# Fitting a minibinder to methionyl-tRNA formyltransferase

The surface this minibinder covered on methionyl-tRNA formyltransferase, from a Terrabacteria group bacterium, was broad and built mostly from loops. Lysines and arginines lined part of it, with exposed methionines nearby, while another stretch presented histidine, tryptophan and glutamate. The binder had 67 residues and four helices.

Target sequence: MENVKILFMGTASFSSCVLEKLLETNYNVIAVVTQPDRLVGRKKILTMPEVKEVALNHDIPVYQPQKIKKDYQDLLDLKPDLVITAAYGQMIPEAILNLPKLGCINVHASLLPKYRGGAPVHYAIINGEEVTGVTIMYMVKKMDAGNIISQEEVKIAPDETTGELYDRLSNVGAKLLIETLPSIISKTNDSIEQDENLVTYAPVISHEQEKIDFNQSAKQVYNHVRGLNPWPGAYTVYQDKVVKIWAGSIHNCQNATKHHGHQENGTIVKIFKDAIGVKTGDGIYLITELQIAGKKRMLVKDYLNGNNIFKVDTKFD

Starting binder: MSEEDEKGYDKMFDYLDKLAKYIIENGADSEELREFIEYLEVNPEFFLYFDTFEDFLEFLKERDYLS

Computed backbone of the complex, before any changes:
Amino acid sequence: MENVKILFMGTASFSSCVLEKLLETNYNVIAVVTQPDRLVGRKKILTMPEVKEVALNHDIPVYQPQKIKKDYQDLLDLKPDLVITAAYGQMIPEAILNLPKLGCINVHASLLPKYRGGAPVHYAIINGEEVTGVTIMYMVKKMDAGNIISQEEVKIAPDETTGELYDRLSNVGAKLLIETLPSIISKTNDSIEQDENLVTYAPVISHEQEKIDFNQSAKQVYNHVRGLNPWPGAYTVYQDKVVKIWAGSIHNCQNATKHHGHQENGTIVKIFKDAIGVKTGDGIYLITELQIAGKKRMLVKDYLNGNNIFKVDTKFD
Amino acid sequence: MSEEDEKGYDKMFDYLDKLAKYIIENGADSEELREFIEYLEVNPEFFLYFDTFEDFLEFLKERDYLS
């Protein structure tokens, strides 16, 4: 176990969670590959990826190629026995995919074959899934198409956001990886071909998909809002201003729904003490947290104590 | 690696470098912007949705990542 040379590739907080757990073991992580440092904000300080901070705290060499496909020779020279990836952000060159004798494995935040692609957690929530999970799988040239090694199922809480679920799945994925590694190293692991008839896709969320479609049901709007929280954020337009919608609920009162069936979808049908009720294609969506352009994120109950721009019988666009 | 994947990655580097310069020059900073940049670093395909850096910058302003 300690003699197996592991190269770890990752950038996001999901990746740092996995790396930290791996570093609590006796496995030999010989280097970490992550995205370059970025200048972020007015502090004038380069901000390193979390994965780099973890690696430096453990005295592990860090590689940060701008374009890994053009700058990977140093990684080949490390002669890793196993490559582990989690949310790295660049496509792995075929030369690296083919090098390690134990292969390249990825920690993917879905129950493959469902939700191949960059946004598996978003799509699980947006599509109203009750269950999702994490998959440890081999990497091949075709994105997320490699054989499945192990999986762990989790339930999605009804009010969970993508950010909250992503954090939970990082811990589940870290634990599953550690449980799976002994079988990979001894070459006794499962390797199950994905059933192509069951494949679904989760491409990166476009900026057009961020806009709320009130022609959908209140349940679909609810899942869309929580599924884009905190990234990239769901929005609508009111009187030519962008309004981000951060949270809401589904109105359970049948009488309110009946009274507003003739109005256009997106119409504000009632303003409650703590919510703005909006007609959808099926039911009423209650906005409970929002952010008007140029202002800070606020609970609706707090916003309504001040200058309220929203009026009953006006419409979101 | 497909040509479209390479385009997304190239745009990501170009736009994030230009954004860093913009933030320094204009003093724009927030926890929300930093978190969004971290999200974008592992999702380069997002940048294919913009034709130019100005379009991306306008998007950030419209979504209140920048004032």

All structures and binding outcomes here were computed, with no experiments behind them. Each variant was made from, and compared with, the best design up to that point, called the working design.

## Phe36 to Asp

Phe36, in the binder's second helix, rested against target Pro232. Benchmarked against the working design, the Asp variant ranked far lower for predicted binding and was dropped. It had no reliable bound structure, but a short, charged side chain was probably a poor partner for proline's nonpolar ring.

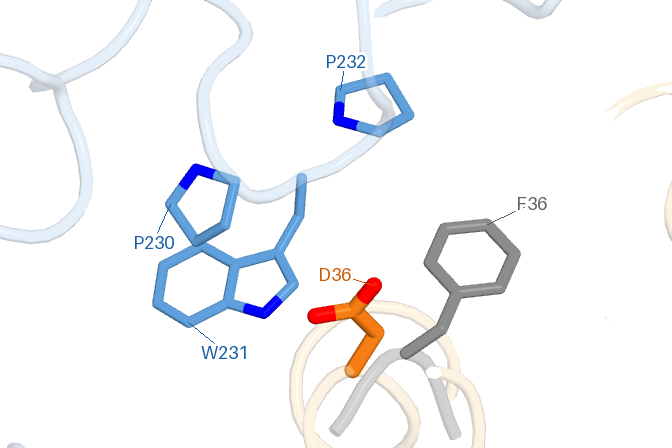
Phe36 (gray) to Asp (orange), overlaid on the earlier design's pose, with target Pro230, Trp231 and Pro232 in blue. Throughout, dashed lines are the polar contacts of just the one model drawn; the text goes by what most predictions agree on, which may be fewer bonds.

## Phe46 to Pro

In the third helix, binder Phe46 lay against target Val204 and His207. With proline there, predicted binding deteriorated sharply, so Phe46 stayed. The variant could not be placed with confidence. Proline removed the aromatic surface and, lacking a backbone NH, may also have disturbed the helix.

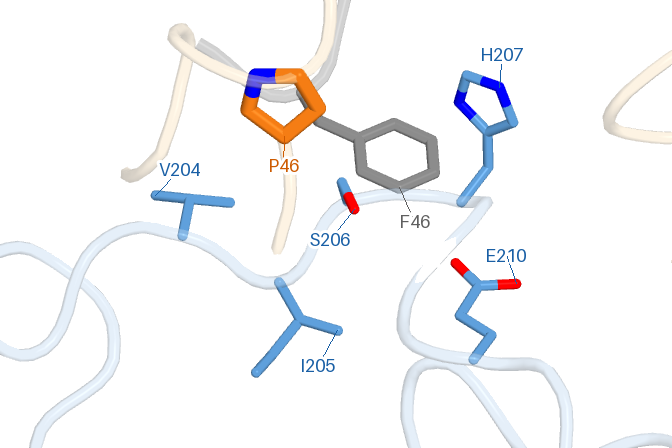
Phe46 to Pro, beside target Val204, His207 and Glu210.

## Asp29 to Lys

Asp29 sat in a binder loop touching target Gly41. For the Lys variant, modelled binding was lower, and the mutation was set aside. Its position on the target was uncertain, though a positive charge may have been unwelcome near target Arg42 and Lys43.

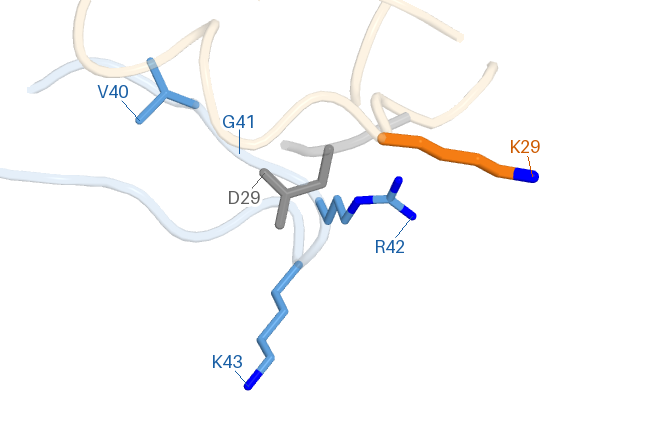
Asp29 to Lys, with target Val40, Gly41, Arg42 and Lys43.

## Asp17 to Asn

Binder Asp17, in the first helix, had no consistent partner on the target. Changing it to Asn seemed to diminish predicted affinity, so Asp remained. No dependable complex emerged, and the contacts did not explain the loss.

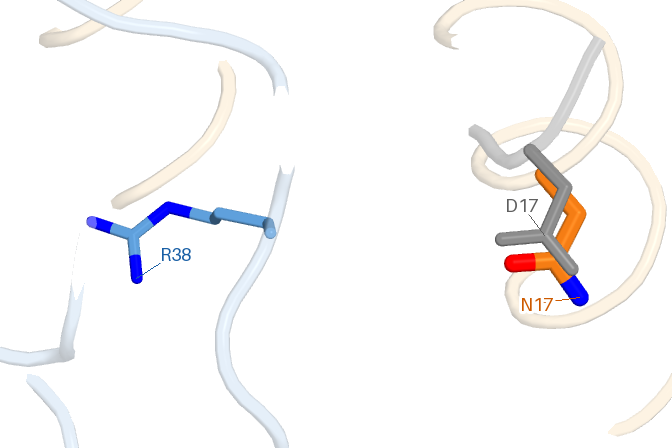
Asp17 to Asn, shown with target Arg38.

## Tyr9 to Glu and Asp29 to His

Tyr9, in the binder's first helix, lay against target Gln66, Lys67 and Gln90, hydrogen bonding to Gln90 and the Gln66 backbone. Binder Asp29 touched target Gly41. With both mutated, the computed binding call was about unchanged, and neither mutation was kept.

Glu9 met target Gln90 and Met91 and bonded to the Met91 backbone, while His29 met target Val40 and Gly41 and bonded to the Gly41 backbone. Backbone hydrogen bonds from binder Gly27 to target Arg42 and binder Tyr49 to target His207 disappeared. Gains and losses may have cancelled.

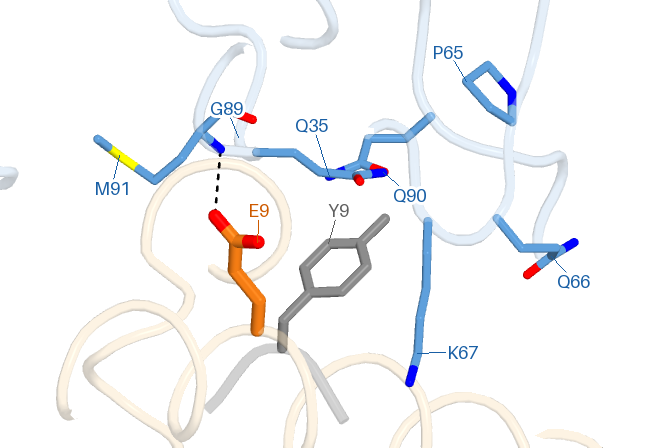
Tyr9 to Glu, among target Gln66, Lys67, Gln90 and Met91.

## Tyr49 to Phe

Binder Tyr49, in the third helix, hydrogen bonded to the backbone of target Val204 and leaned on Ser206 and His207, its own backbone bonding to the latter. Against the working design, the Phe variant ranked lower for predicted binding and was discarded. Its bound arrangement was unresolved. Since only a hydroxyl was removed, that polar group probably mattered.

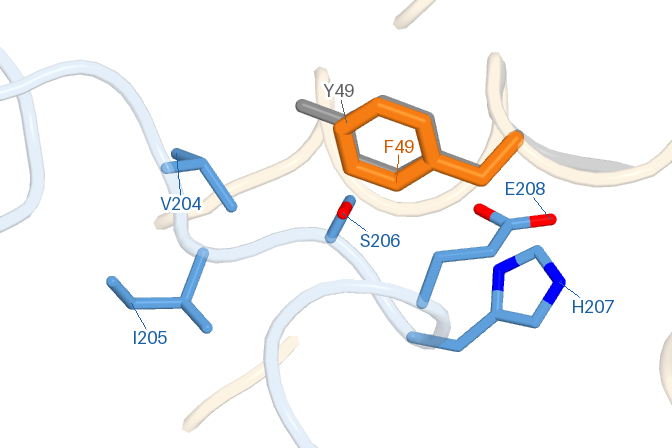
Tyr49 to Phe, alongside target Val204, Ser206 and His207.

## Arg63 to Leu

From the fourth helix, binder Arg63 formed a salt bridge with target Glu210, touched and hydrogen bonded to Tyr235, and bonded through its backbone to Lys244. With leucine, modelled binding deteriorated greatly, so arginine stayed. No trustworthy pose was found, plausibly because leucine could supply neither the charge nor the side-chain hydrogen bonding.

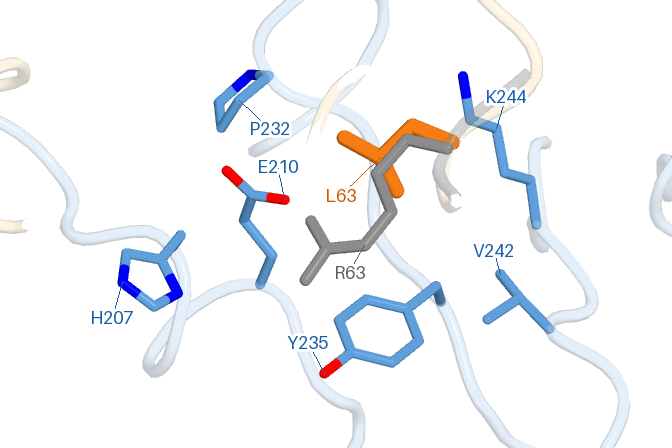
Arg63 to Leu, overlaid on the earlier design's pose, with target Glu210, Tyr235 and Lys244.

## Met1 to Leu and Tyr9 to Phe

Met1, at the binder's tip, touched target Met91, and binder Tyr9 bonded to target Gln66 and Gln90. For this pair of mutations, predicted binding was lower, and both were left behind. The complex was too uncertain to read. Losing the polar group at position 9 may have hurt, but its effect could not be separated from that of Leu1.

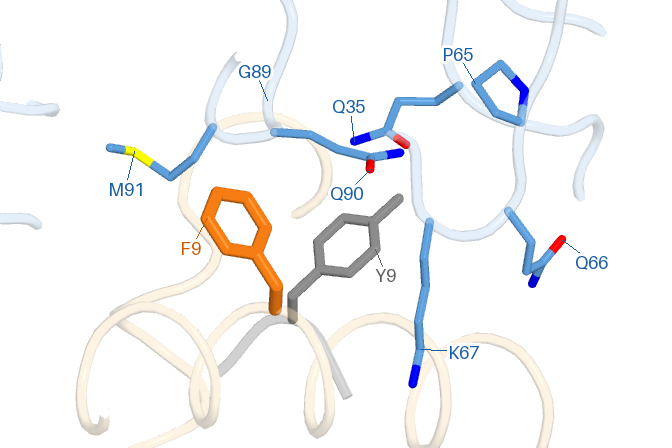
Tyr9 to Phe, with target Gln35, Gln66 and Gln90.

## Asp5 to Phe

Asp5, in the binder's first helix, only grazed target Met91. Phenylalanine seemed to enhance predicted affinity greatly, and this variant became the working design.

The ring settled against target Gly89, Gln90, Met91 and Met143, and binder Glu6 also reached Met91. Covering the greasy methionines probably outweighed the losses elsewhere: binder Tyr9 and Ile23 left target Lys67 and Gly41, respectively, and binder Tyr49 lost its backbone bond to target His207.

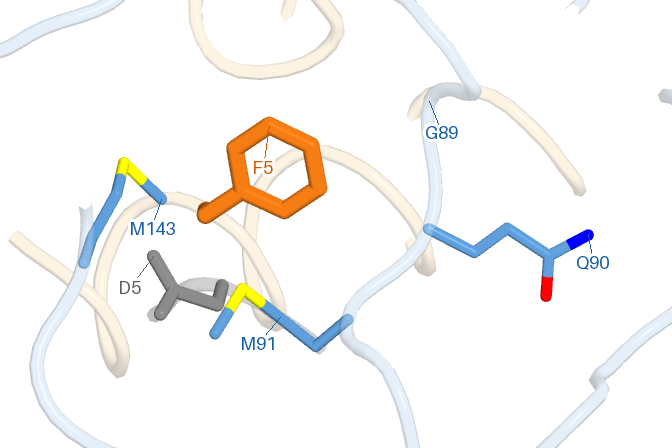
Asp5 to Phe, with target Gly89, Gln90, Met91 and Met143.

## Leu16 to Phe and Arg63 to Lys

Binder Leu16, in the first helix, lay against target Arg38, while binder Arg63 still paired with target Glu210. The computed call for the double mutation was much weaker binding, and it was not retained. It could not be positioned reliably. Phenylalanine may have crowded Arg38, or the shorter lysine may have substituted poorly for arginine, or both.

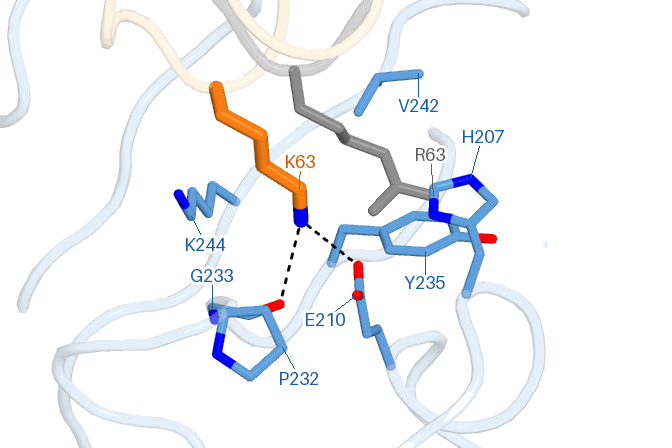
Arg63 to Lys, near target Glu210, Tyr235 and Lys244.

## Ser2 to Glu and Asp64 to Ser

Ser2, at the start of the binder's first helix, brushed target Met91, Lys141 and Met143. Asp64, in the binder's tail, touched target Ala293 and bonded to the Gly294 backbone. Compared with the working design, the variant ranked higher for predicted binding, and both mutations were carried forward.

Glu2 lay along target Met91, Lys142 and Met143 and hydrogen bonded to the Met143 backbone, while Ser64 preserved the Gly294 bond. Binder Ile24 reached target Lys44, binder Tyr65 bonded to target Lys244, and the Tyr49 backbone bond returned. These additions likely helped, though neither mutation could be credited alone.

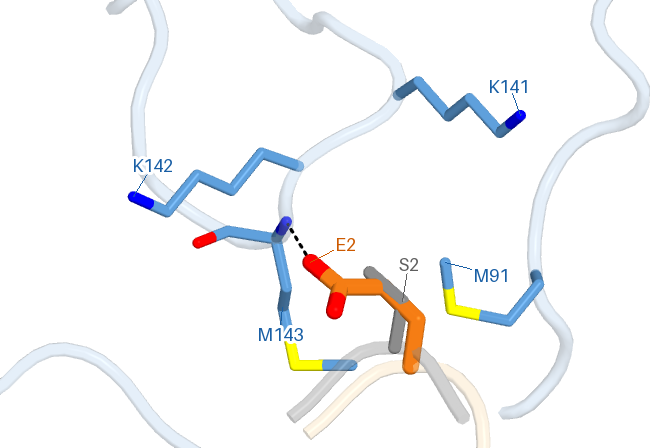
Ser2 to Glu, beside target Met91, Lys141, Lys142 and Met143.

## Tyr9 to Arg

Binder Tyr9 now hydrogen bonded to target Gln35, Gln90 and the Gln66 backbone. With arginine, predicted binding deteriorated steeply, so tyrosine remained.

Arg9 kept the Gln35 and Gln66 bonds and still touched Gln90, but no longer bonded to it. Binder Glu38 also came close to the like-charged target Glu50. These changes may have contributed, as may a positive charge near target Lys67, but the contacts only partly explained so large a drop.

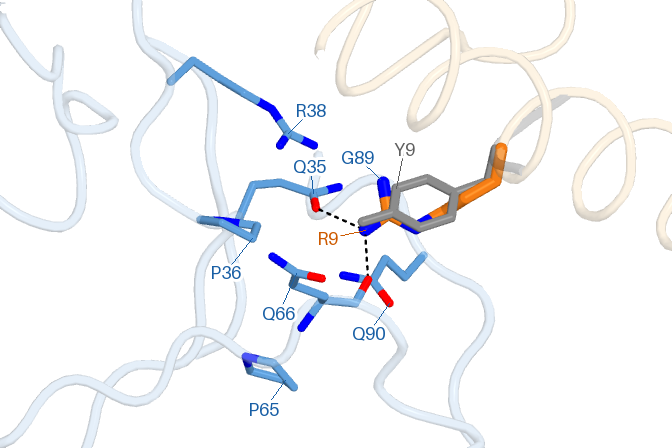
Tyr9 to Arg, among target Gln35, Arg38, Gln66 and Gln90.

## Phe59 to Tyr

Phe59, in the binder's fourth helix, rested on target His207. For the Tyr variant, modelled binding was higher, and it became the working design. Tyr59 stayed on His207 while touching and hydrogen bonding to target Glu210. The added hydroxyl probably gave that carboxylate a partner without sacrificing the ring's fit.

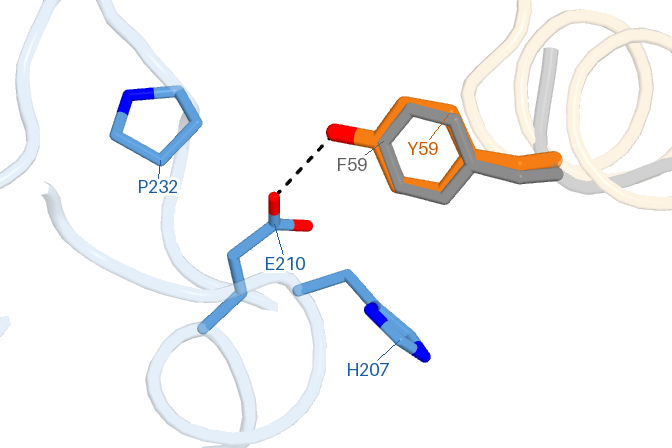
Phe59 to Tyr, with target His207, Glu210 and Pro232.

## Phe13 to Leu

Binder Phe13, in the first helix, touched target Gln66. Leucine seemed to leave predicted affinity roughly intact and was not adopted. It touched target Lys67 instead, suggesting that either nonpolar side chain could serve along this loop.

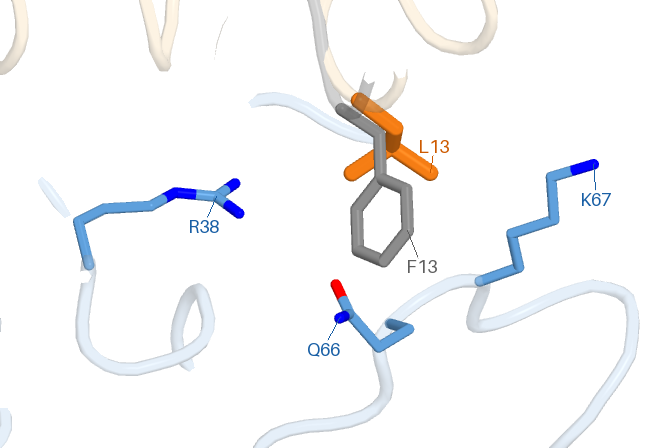
Phe13 to Leu, near target Arg38, Gln66 and Lys67.

## Tyr49 to Thr

Binder Tyr49 bonded to the backbone of target Val204 and leaned on Ser206. For threonine, the computed binding call was essentially unchanged, and tyrosine stayed.

Thr49 kept the Ser206 contact and bonded through its backbone to target His207, but lacked the Val204 bond. Binder Glu35 and Tyr65 reached target Trp231, while binder Phe46 left Val204. Threonine's hydroxyl or these shifts might explain why it was tolerated when phenylalanine, in an earlier working design, was not.

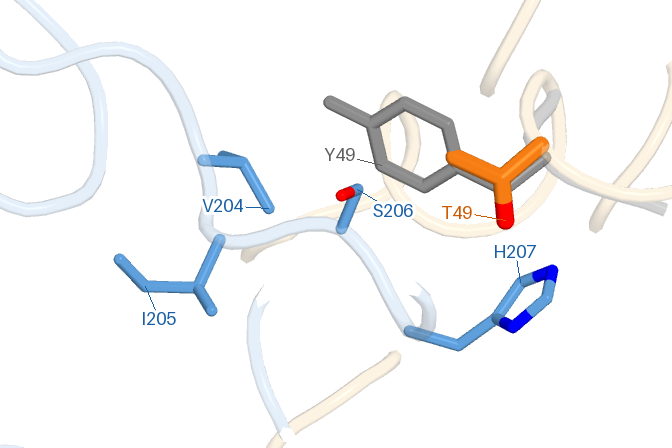
Tyr49 to Thr, alongside target Val204, Ser206 and His207.

## The resulting design

The best design combined Ser2 to Glu, Asp5 to Phe, Phe59 to Tyr and Asp64 to Ser. It ranked far above the start for predicted binding, with a confidently modelled interface.

Final binder: MEEEFEKGYDKMFDYLDKLAKYIIENGADSEELREFIEYLEVNPEFFLYFDTFEDFLEYLKERSYLS

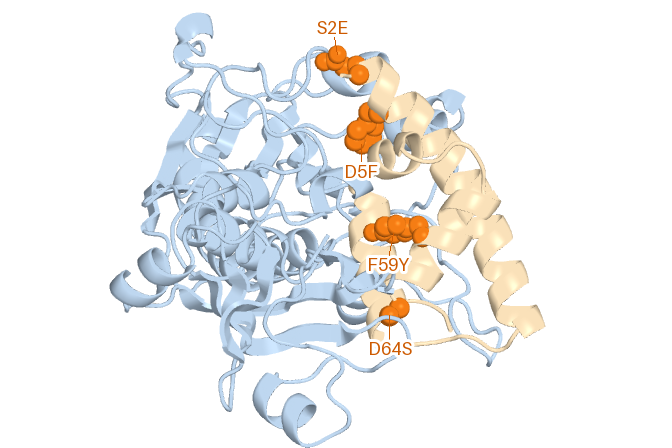
The whole final complex, with the target pale blue, the binder pale orange and side chains that differ from the start as orange spheres.

## What this target wanted from a binder

The predictions favored an aromatic ring at binder position 5, covering target Met91 and Met143, and supported Glu2 and Ser64 as a pair. Around target Glu210, they preferred a tyrosine hydroxyl at position 59 and arginine's charge and reach at 63. They also favored keeping binder Phe36 against target Pro232 and binder Phe46 against target Val204 and His207.

Tyrosine suited binder positions 9 and 49, where it could reach the target's backbone, although Thr49 did about as well, as did Glu9 when paired with His29. Position 13 accepted phenylalanine or leucine.

The predictions argued against putting positive charge at binder positions 9 or 29, beside the target's basic loops, and against Asn at 17 or Phe at 49. Aspartate at 36, proline at 46 and leucine at 63 were among the clearest changes to avoid.